# Minibinder variants against a cyanovirin-N domain-containing protein

The target is a cyanovirin-N domain-containing protein from leotiomyceta.

Target sequence: MSFHLTAESLRLEENHILSAQLRNADGELVDSSIDLNTIIGNVDGRLEWGGQNFSESAEEVQFGIESENDVPVLRALLKKAGEECAAADVNLSERIVNENGAFVFV

Starting binder: QRYRRSPPFPIRDREVFERALRRFREYAERNGIEIVDEEDDEPGYSITFLYPDGTLYEFYRDEDGNYWFGEYLLVRR

All structures and outcomes here come from computational prediction, not from laboratory measurement.

## R12V

Binder R12 lies in a loop and hydrogen bonds through its backbone to target E60. With valine there, predicted affinity decreases relative to the starting design. The mutant has no reliable bound model. Valine could make the same backbone bond, so the cost may lie in removing a positive charge near the glutamate.

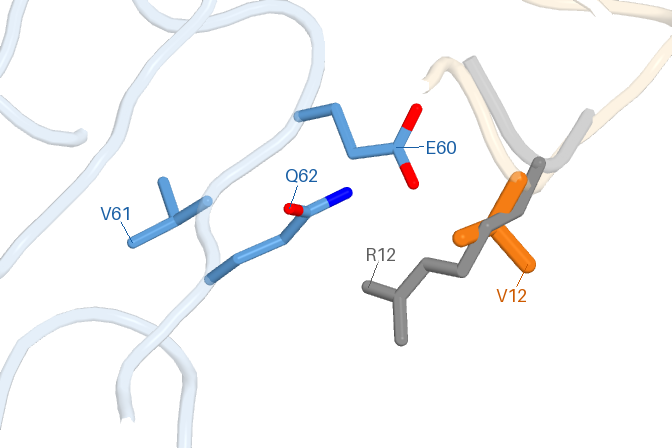
R12V beside target E60, V61 and Q62, with the old side chain in gray, the new one in orange and target residues in blue. Here and below, any dashes link polar atoms that lie close in one sampled model; the text follows the consensus of the predictions, so the two can differ.

## R12V + D13A

This mutant pairs R12V with alanine at the next loop position, D13, whose backbone also bonds to target E60. The predicted effect is negative. Its placement on the target is uncertain, and because R12V alone does similar harm, the role of D13A is unresolved.

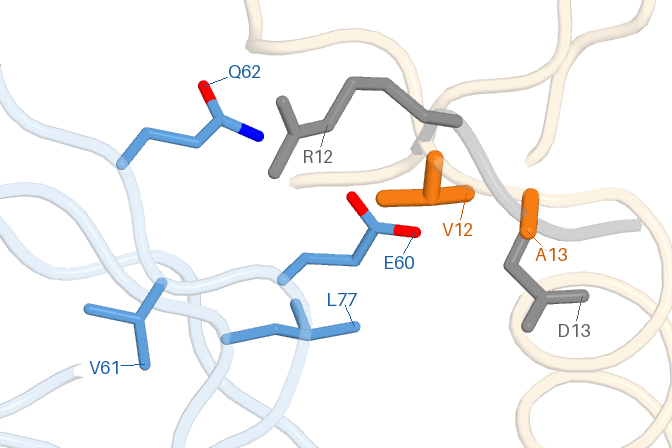
R12V + D13A laid onto the starting pose, near target E60, V61, Q62 and L77.

## F69Y

F69, on the binder's fifth strand, rests against target C85, A86 and A87. Tyrosine brings a large predicted loss, with no dependable arrangement of the complex. In this background, the added hydroxyl may be hard to accommodate against a small, mostly nonpolar patch.

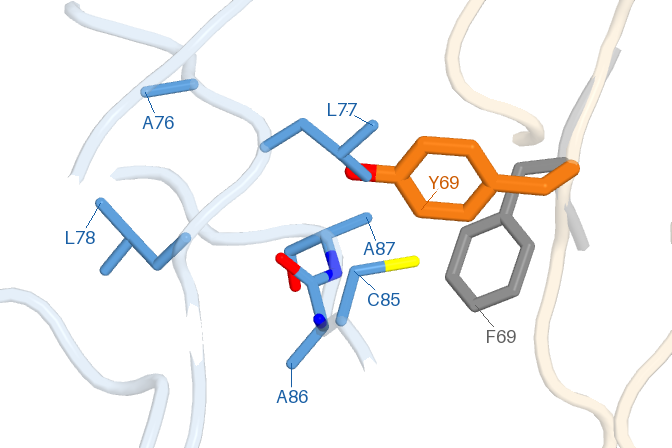
F69Y laid onto the starting pose, with target residues including C85, A86 and A87.

## E71I

Binder E71, on the same strand, only grazes target A87. Replacing it with isoleucine is predicted to be very damaging. No trustworthy complex emerges, and the marginal original contact does not explain so large an effect.

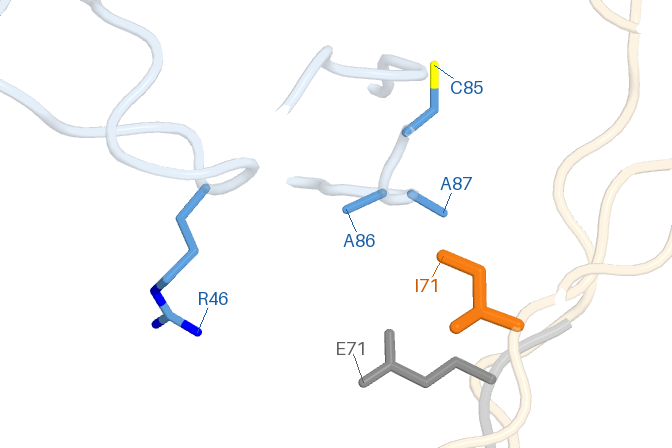
E71I with target R46, C85, A86 and A87.

## V16L + F24V

Both changes fall in the binder's first helix, where V16 touches target E59 and F24 lies against target E84 and C85. Predicted binding is sharply reduced, and the new contacts cannot be assigned. Leucine may crowd its site or valine may fit poorly, but neither is tested alone.

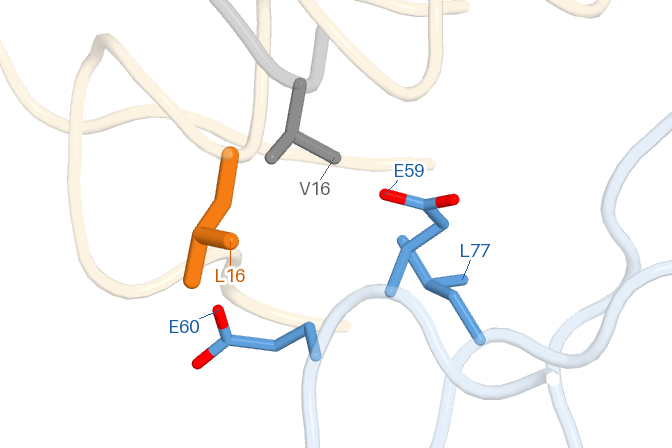
V16L with target E59, E60 and L77.

## R12V + F69M

Here valine replaces binder R12, next to target E60, and methionine replaces the F69 ring that covers target C85 to A87. The result is a large predicted loss without a credible docked structure. Since R12V alone costs less, the flexible methionine probably adds to the damage.

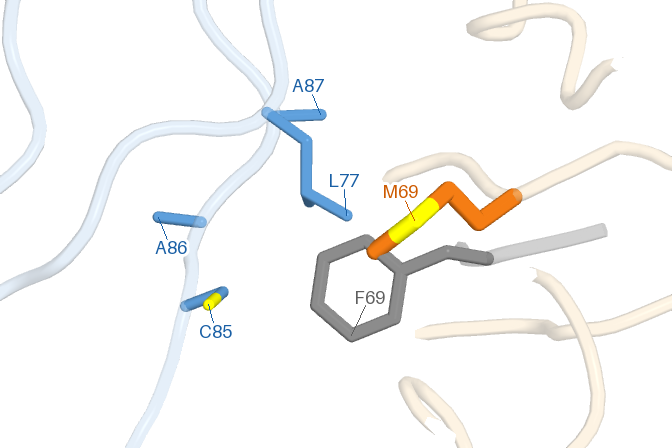
F69M with target L77, C85, A86 and A87.

## F9R

Binder F9 reaches from a loop onto target E60, Q62, R75, A76, L77 and A87. Predicted affinity decreases steeply with arginine, and the binding mode becomes uncertain. Arginine likely fails to replace the ring's broad packing, and it may be repelled by target R75.

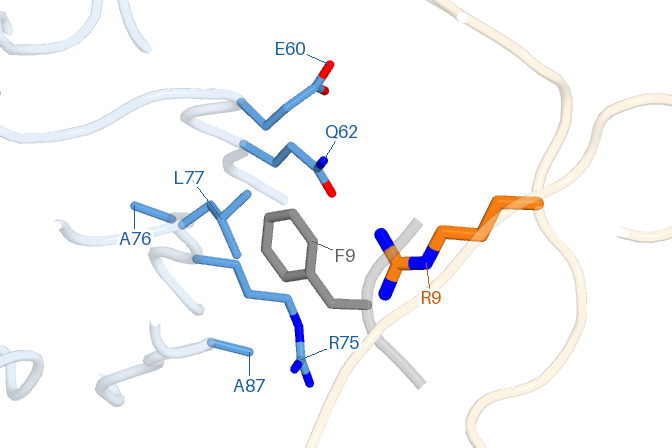
F9R laid onto the starting pose, among target E60, Q62, R75, A76, L77 and A87.

## F69R

Arginine now takes the place of binder F69, over target C85, A86 and A87. Predicted binding is reduced, with no reliable view of the new contacts. A charge may suit this patch poorly, yet tyrosine costs more, so polarity alone cannot account for the results.

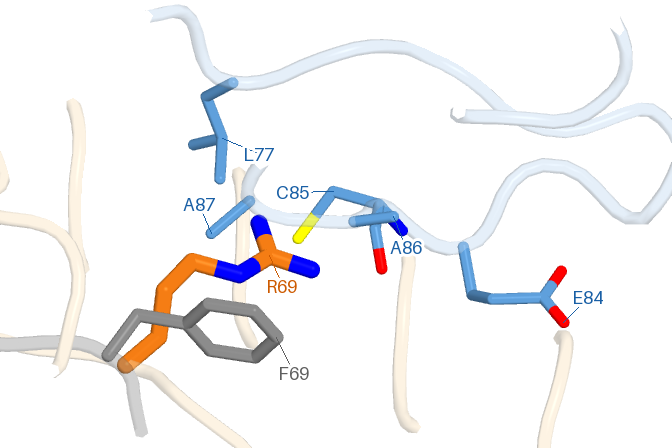
F69R laid onto the starting pose, near target L77 and E84 to A87.

## F9E

This change puts glutamate where binder F9 spans the target surface around R75 and L77. The predicted effect is strongly negative, and the model cannot place the binder with confidence. Both charges fare badly at position 9, which suggests that the site needs nonpolar bulk.

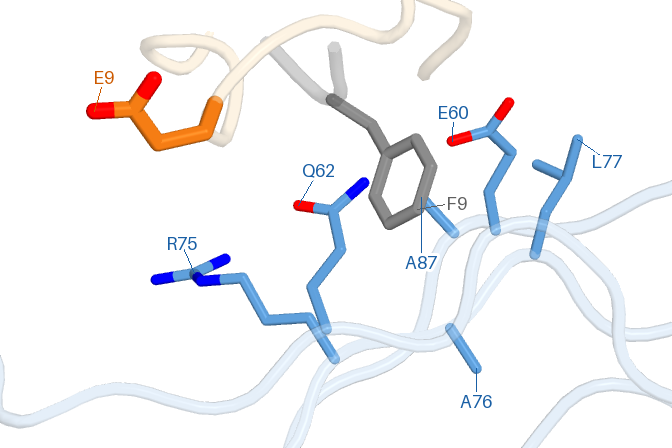
F9E laid onto the starting pose, among target E60, Q62, R75, A76, L77 and A87.

## I11S + Y51A

Binder loop residue I11 contacts target E60 and L77, while Y51, on the binder's third strand, hydrogen bonds to target E84. Shortening them to serine and alanine is predicted to be highly damaging. The complex is poorly defined, and either missing side chain could be responsible. The starting sequence remains the working design.

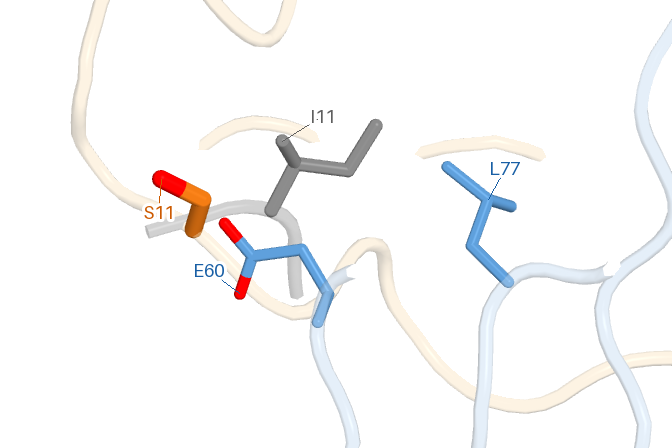
I11S laid onto the starting pose, beside target E60 and L77.

## F24N + F69Y

Binder F24 and F69 cover adjoining parts of one target strand, E84 to C85 and C85 to A87. Changing them to asparagine and tyrosine gives a large predicted gain, and this mutant becomes the working design.

N24 still touches target E84 and adds a hydrogen bond to the backbone of target C85, while Y69 lies on target A86 and A87. Binder A20 now meets target C85, binder R30 bonds to the backbone of target G82, and binder I11 leaves target L77. F69Y alone is very damaging, so F24N makes the difference in the tyrosine background. Its smaller amide probably satisfies an exposed backbone group and lets the helix settle closer.

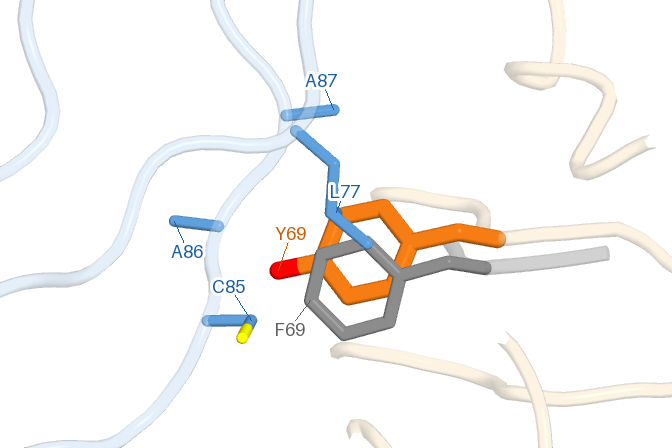
F69Y with target L77, C85, A86 and A87.

## P10K + R12H

In the working design's loop, the P10 backbone bonds to target Q62, and R12 bonds through its backbone to target E60 while leaning on Q62. With lysine and histidine, predicted affinity increases, and both changes are carried forward. The backbone bonds persist, and H12 adds a side-chain hydrogen bond to target E60. That bond may help, as may lysine's charge near an acidic surface, but their shares are unknown.

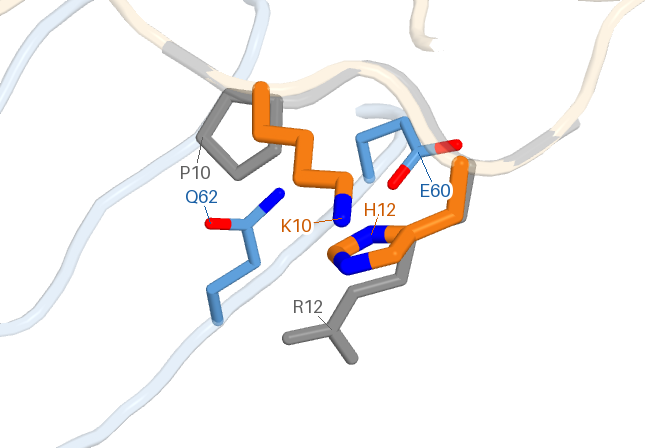
P10K + R12H with target E60 and Q62.

## H12L + E71V

Binder H12 holds target E60 through both backbone and side chain, whereas binder E71 has no lasting target contact. Leucine and valine at these positions greatly reduce predicted binding. L12 keeps only the backbone bond, and V71 stays off the target. The missing bond is a plausible cause, but the earlier E71I result implicates position 71 as well.

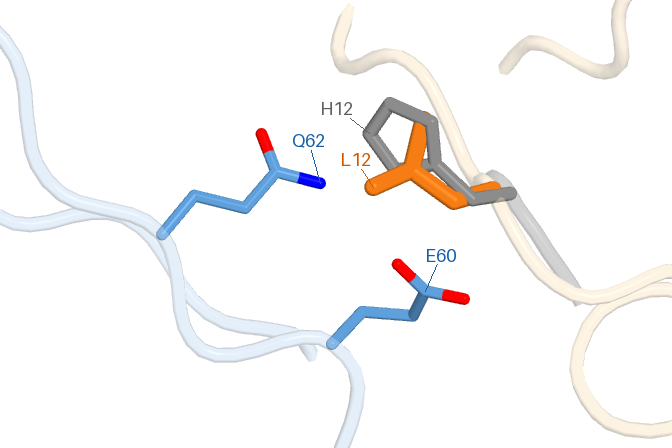
H12L with target E60 and Q62.

## R19K

R19, in the binder's first helix, forms a salt bridge with target E59. Lysine leaves predicted binding essentially unchanged, and the working design keeps arginine. K19 makes the same bridge, so the positive charge seems to matter more than the group that carries it.

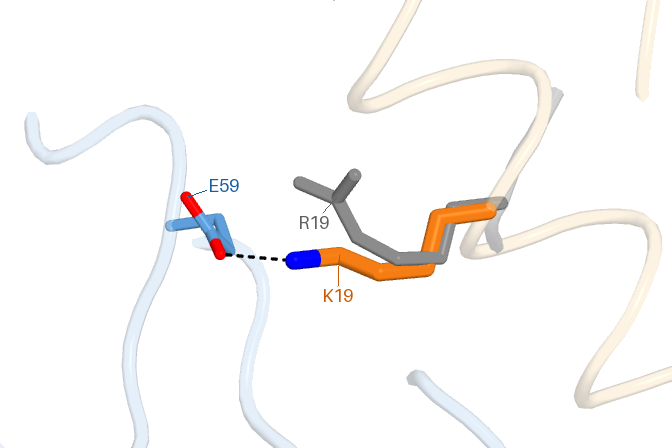
R19K with target E59.

## K10N + H12N

Asparagine replaces both binder K10 and H12, the loop partners of target Q62 and E60. This produces a predicted loss. The backbone bonds survive, N12 also bonds to E60 through its side chain, and binder R23 gains a salt bridge to target E59. The contacts therefore do not explain the loss, and a side-chain bond from position 12 is apparently not enough.

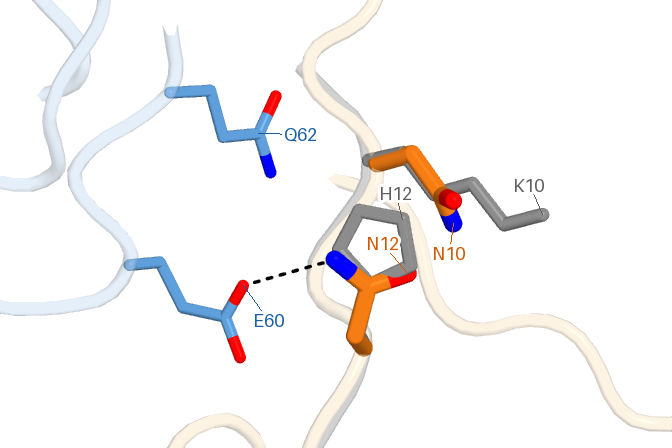
K10N + H12N with target E60 and Q62.

## Y27F + Y69I

Binder Y27, in the first helix, sits against target G82 and E84, and binder Y69 against target A86 and A87. The switch to phenylalanine and isoleucine is predicted to be tolerated, with no clear gain, and is not retained.

F27 keeps the same partners, suggesting that the hydroxyl is dispensable. I69 reaches only target A87, but binder Y57 picks up target A86, which may compensate. Binder V16 loses a contact with target E60.

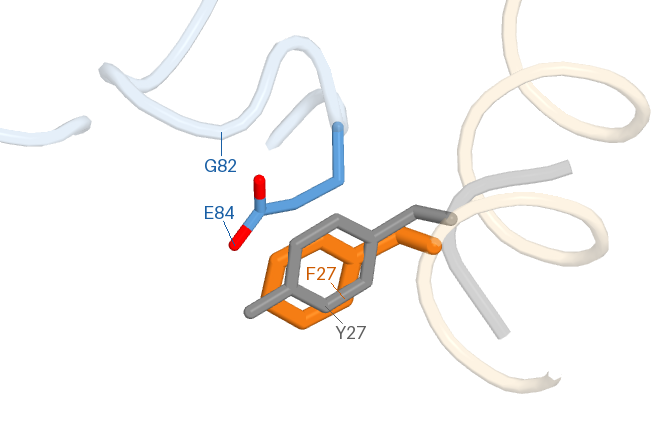
Y27F with target G82 and E84.

## I11S + N24F

Serine replaces binder I11, which touches target E60, and phenylalanine returns in place of binder N24, which meets target E84 and bonds to the C85 backbone. Predicted affinity decreases greatly, leaving no convincing bound structure. Phenylalanine cannot make the amide's hydrogen bond, a likely cost, although I11S also appears in another heavily damaged mutant.

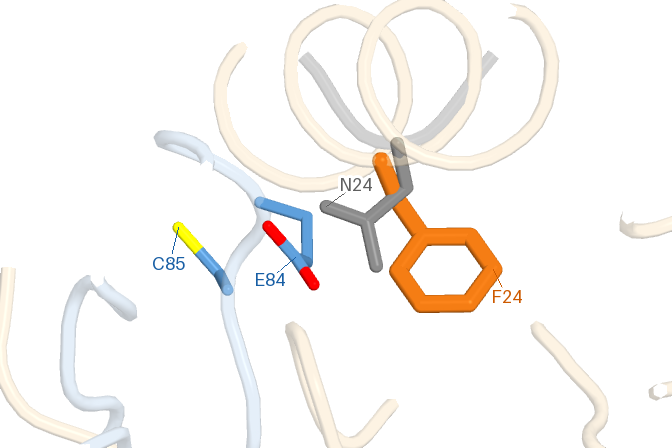
N24F laid onto the working design's pose, beside target E84 and C85.

## L74P

L74, on the binder's fifth strand, makes no persistent contact with the target. Proline is predicted to be advantageous and enters the working design. P74 does not engage the target either, but binder H12 now also packs against target E60. An indirect effect on the binder's shape is possible, though the contacts do not establish one.

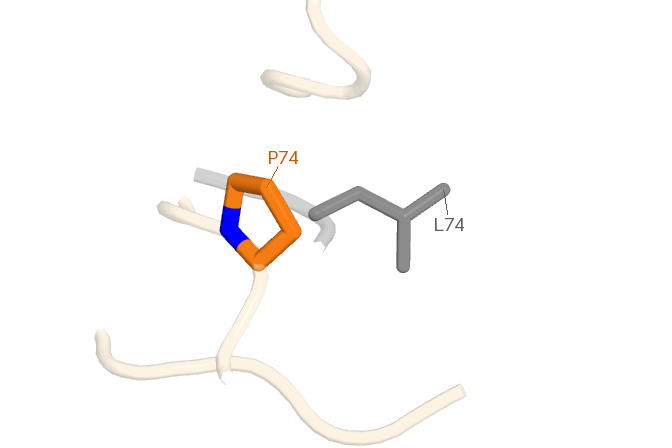
L74P, with no target residue near enough to be drawn.

## Overall design and target preferences

The best design overall is P10K + R12H + F24N + F69Y + L74P. Its predicted binding is greatly improved over the start, and its interface is modelled with confidence.

Final binder: QRYRRSPPFKIHDREVFERALRRNREYAERNGIEIVDEEDDEPGYSITFLYPDGTLYEFYRDEDGNYWYGEYLPVRR

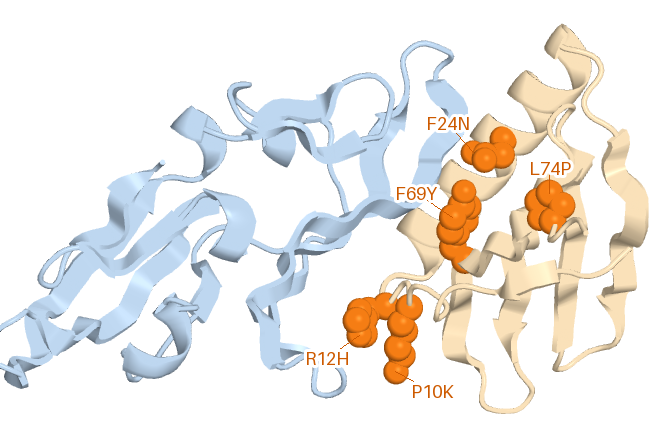
The final complex, with the target in pale blue, the binder in pale orange and side chains that differ from the start as orange spheres.

The predictions favor a binder that engages two stretches of the target. Around target E59 to Q62, binder positions 10, 12 and 13 supply backbone hydrogen bonds, with K10 and H12 the best pairing tried. Binder I11 and V16 add nonpolar packing, and either arginine or lysine at 19 pairs with target E59. The aromatic ring of binder F9 links this region to target L77 and A87.

Along target G82 to A87, the predictions favor a small amide at binder position 24 that bonds to the target backbone, supported by binder A20, R30 and an aromatic ring at 27. Position 69 suits an uncharged packing residue, with the choice depending on its neighbors: tyrosine fares well with N24 and badly with F24. Away from the interface, proline is favored at 74.

The changes to avoid, by these predictions, are charges at binder position 9, arginine at 69, valine at 12 and isoleucine at 71. Leucine at 12, valine at 71 and serine at 11 are also suspect, although each is seen only alongside another change.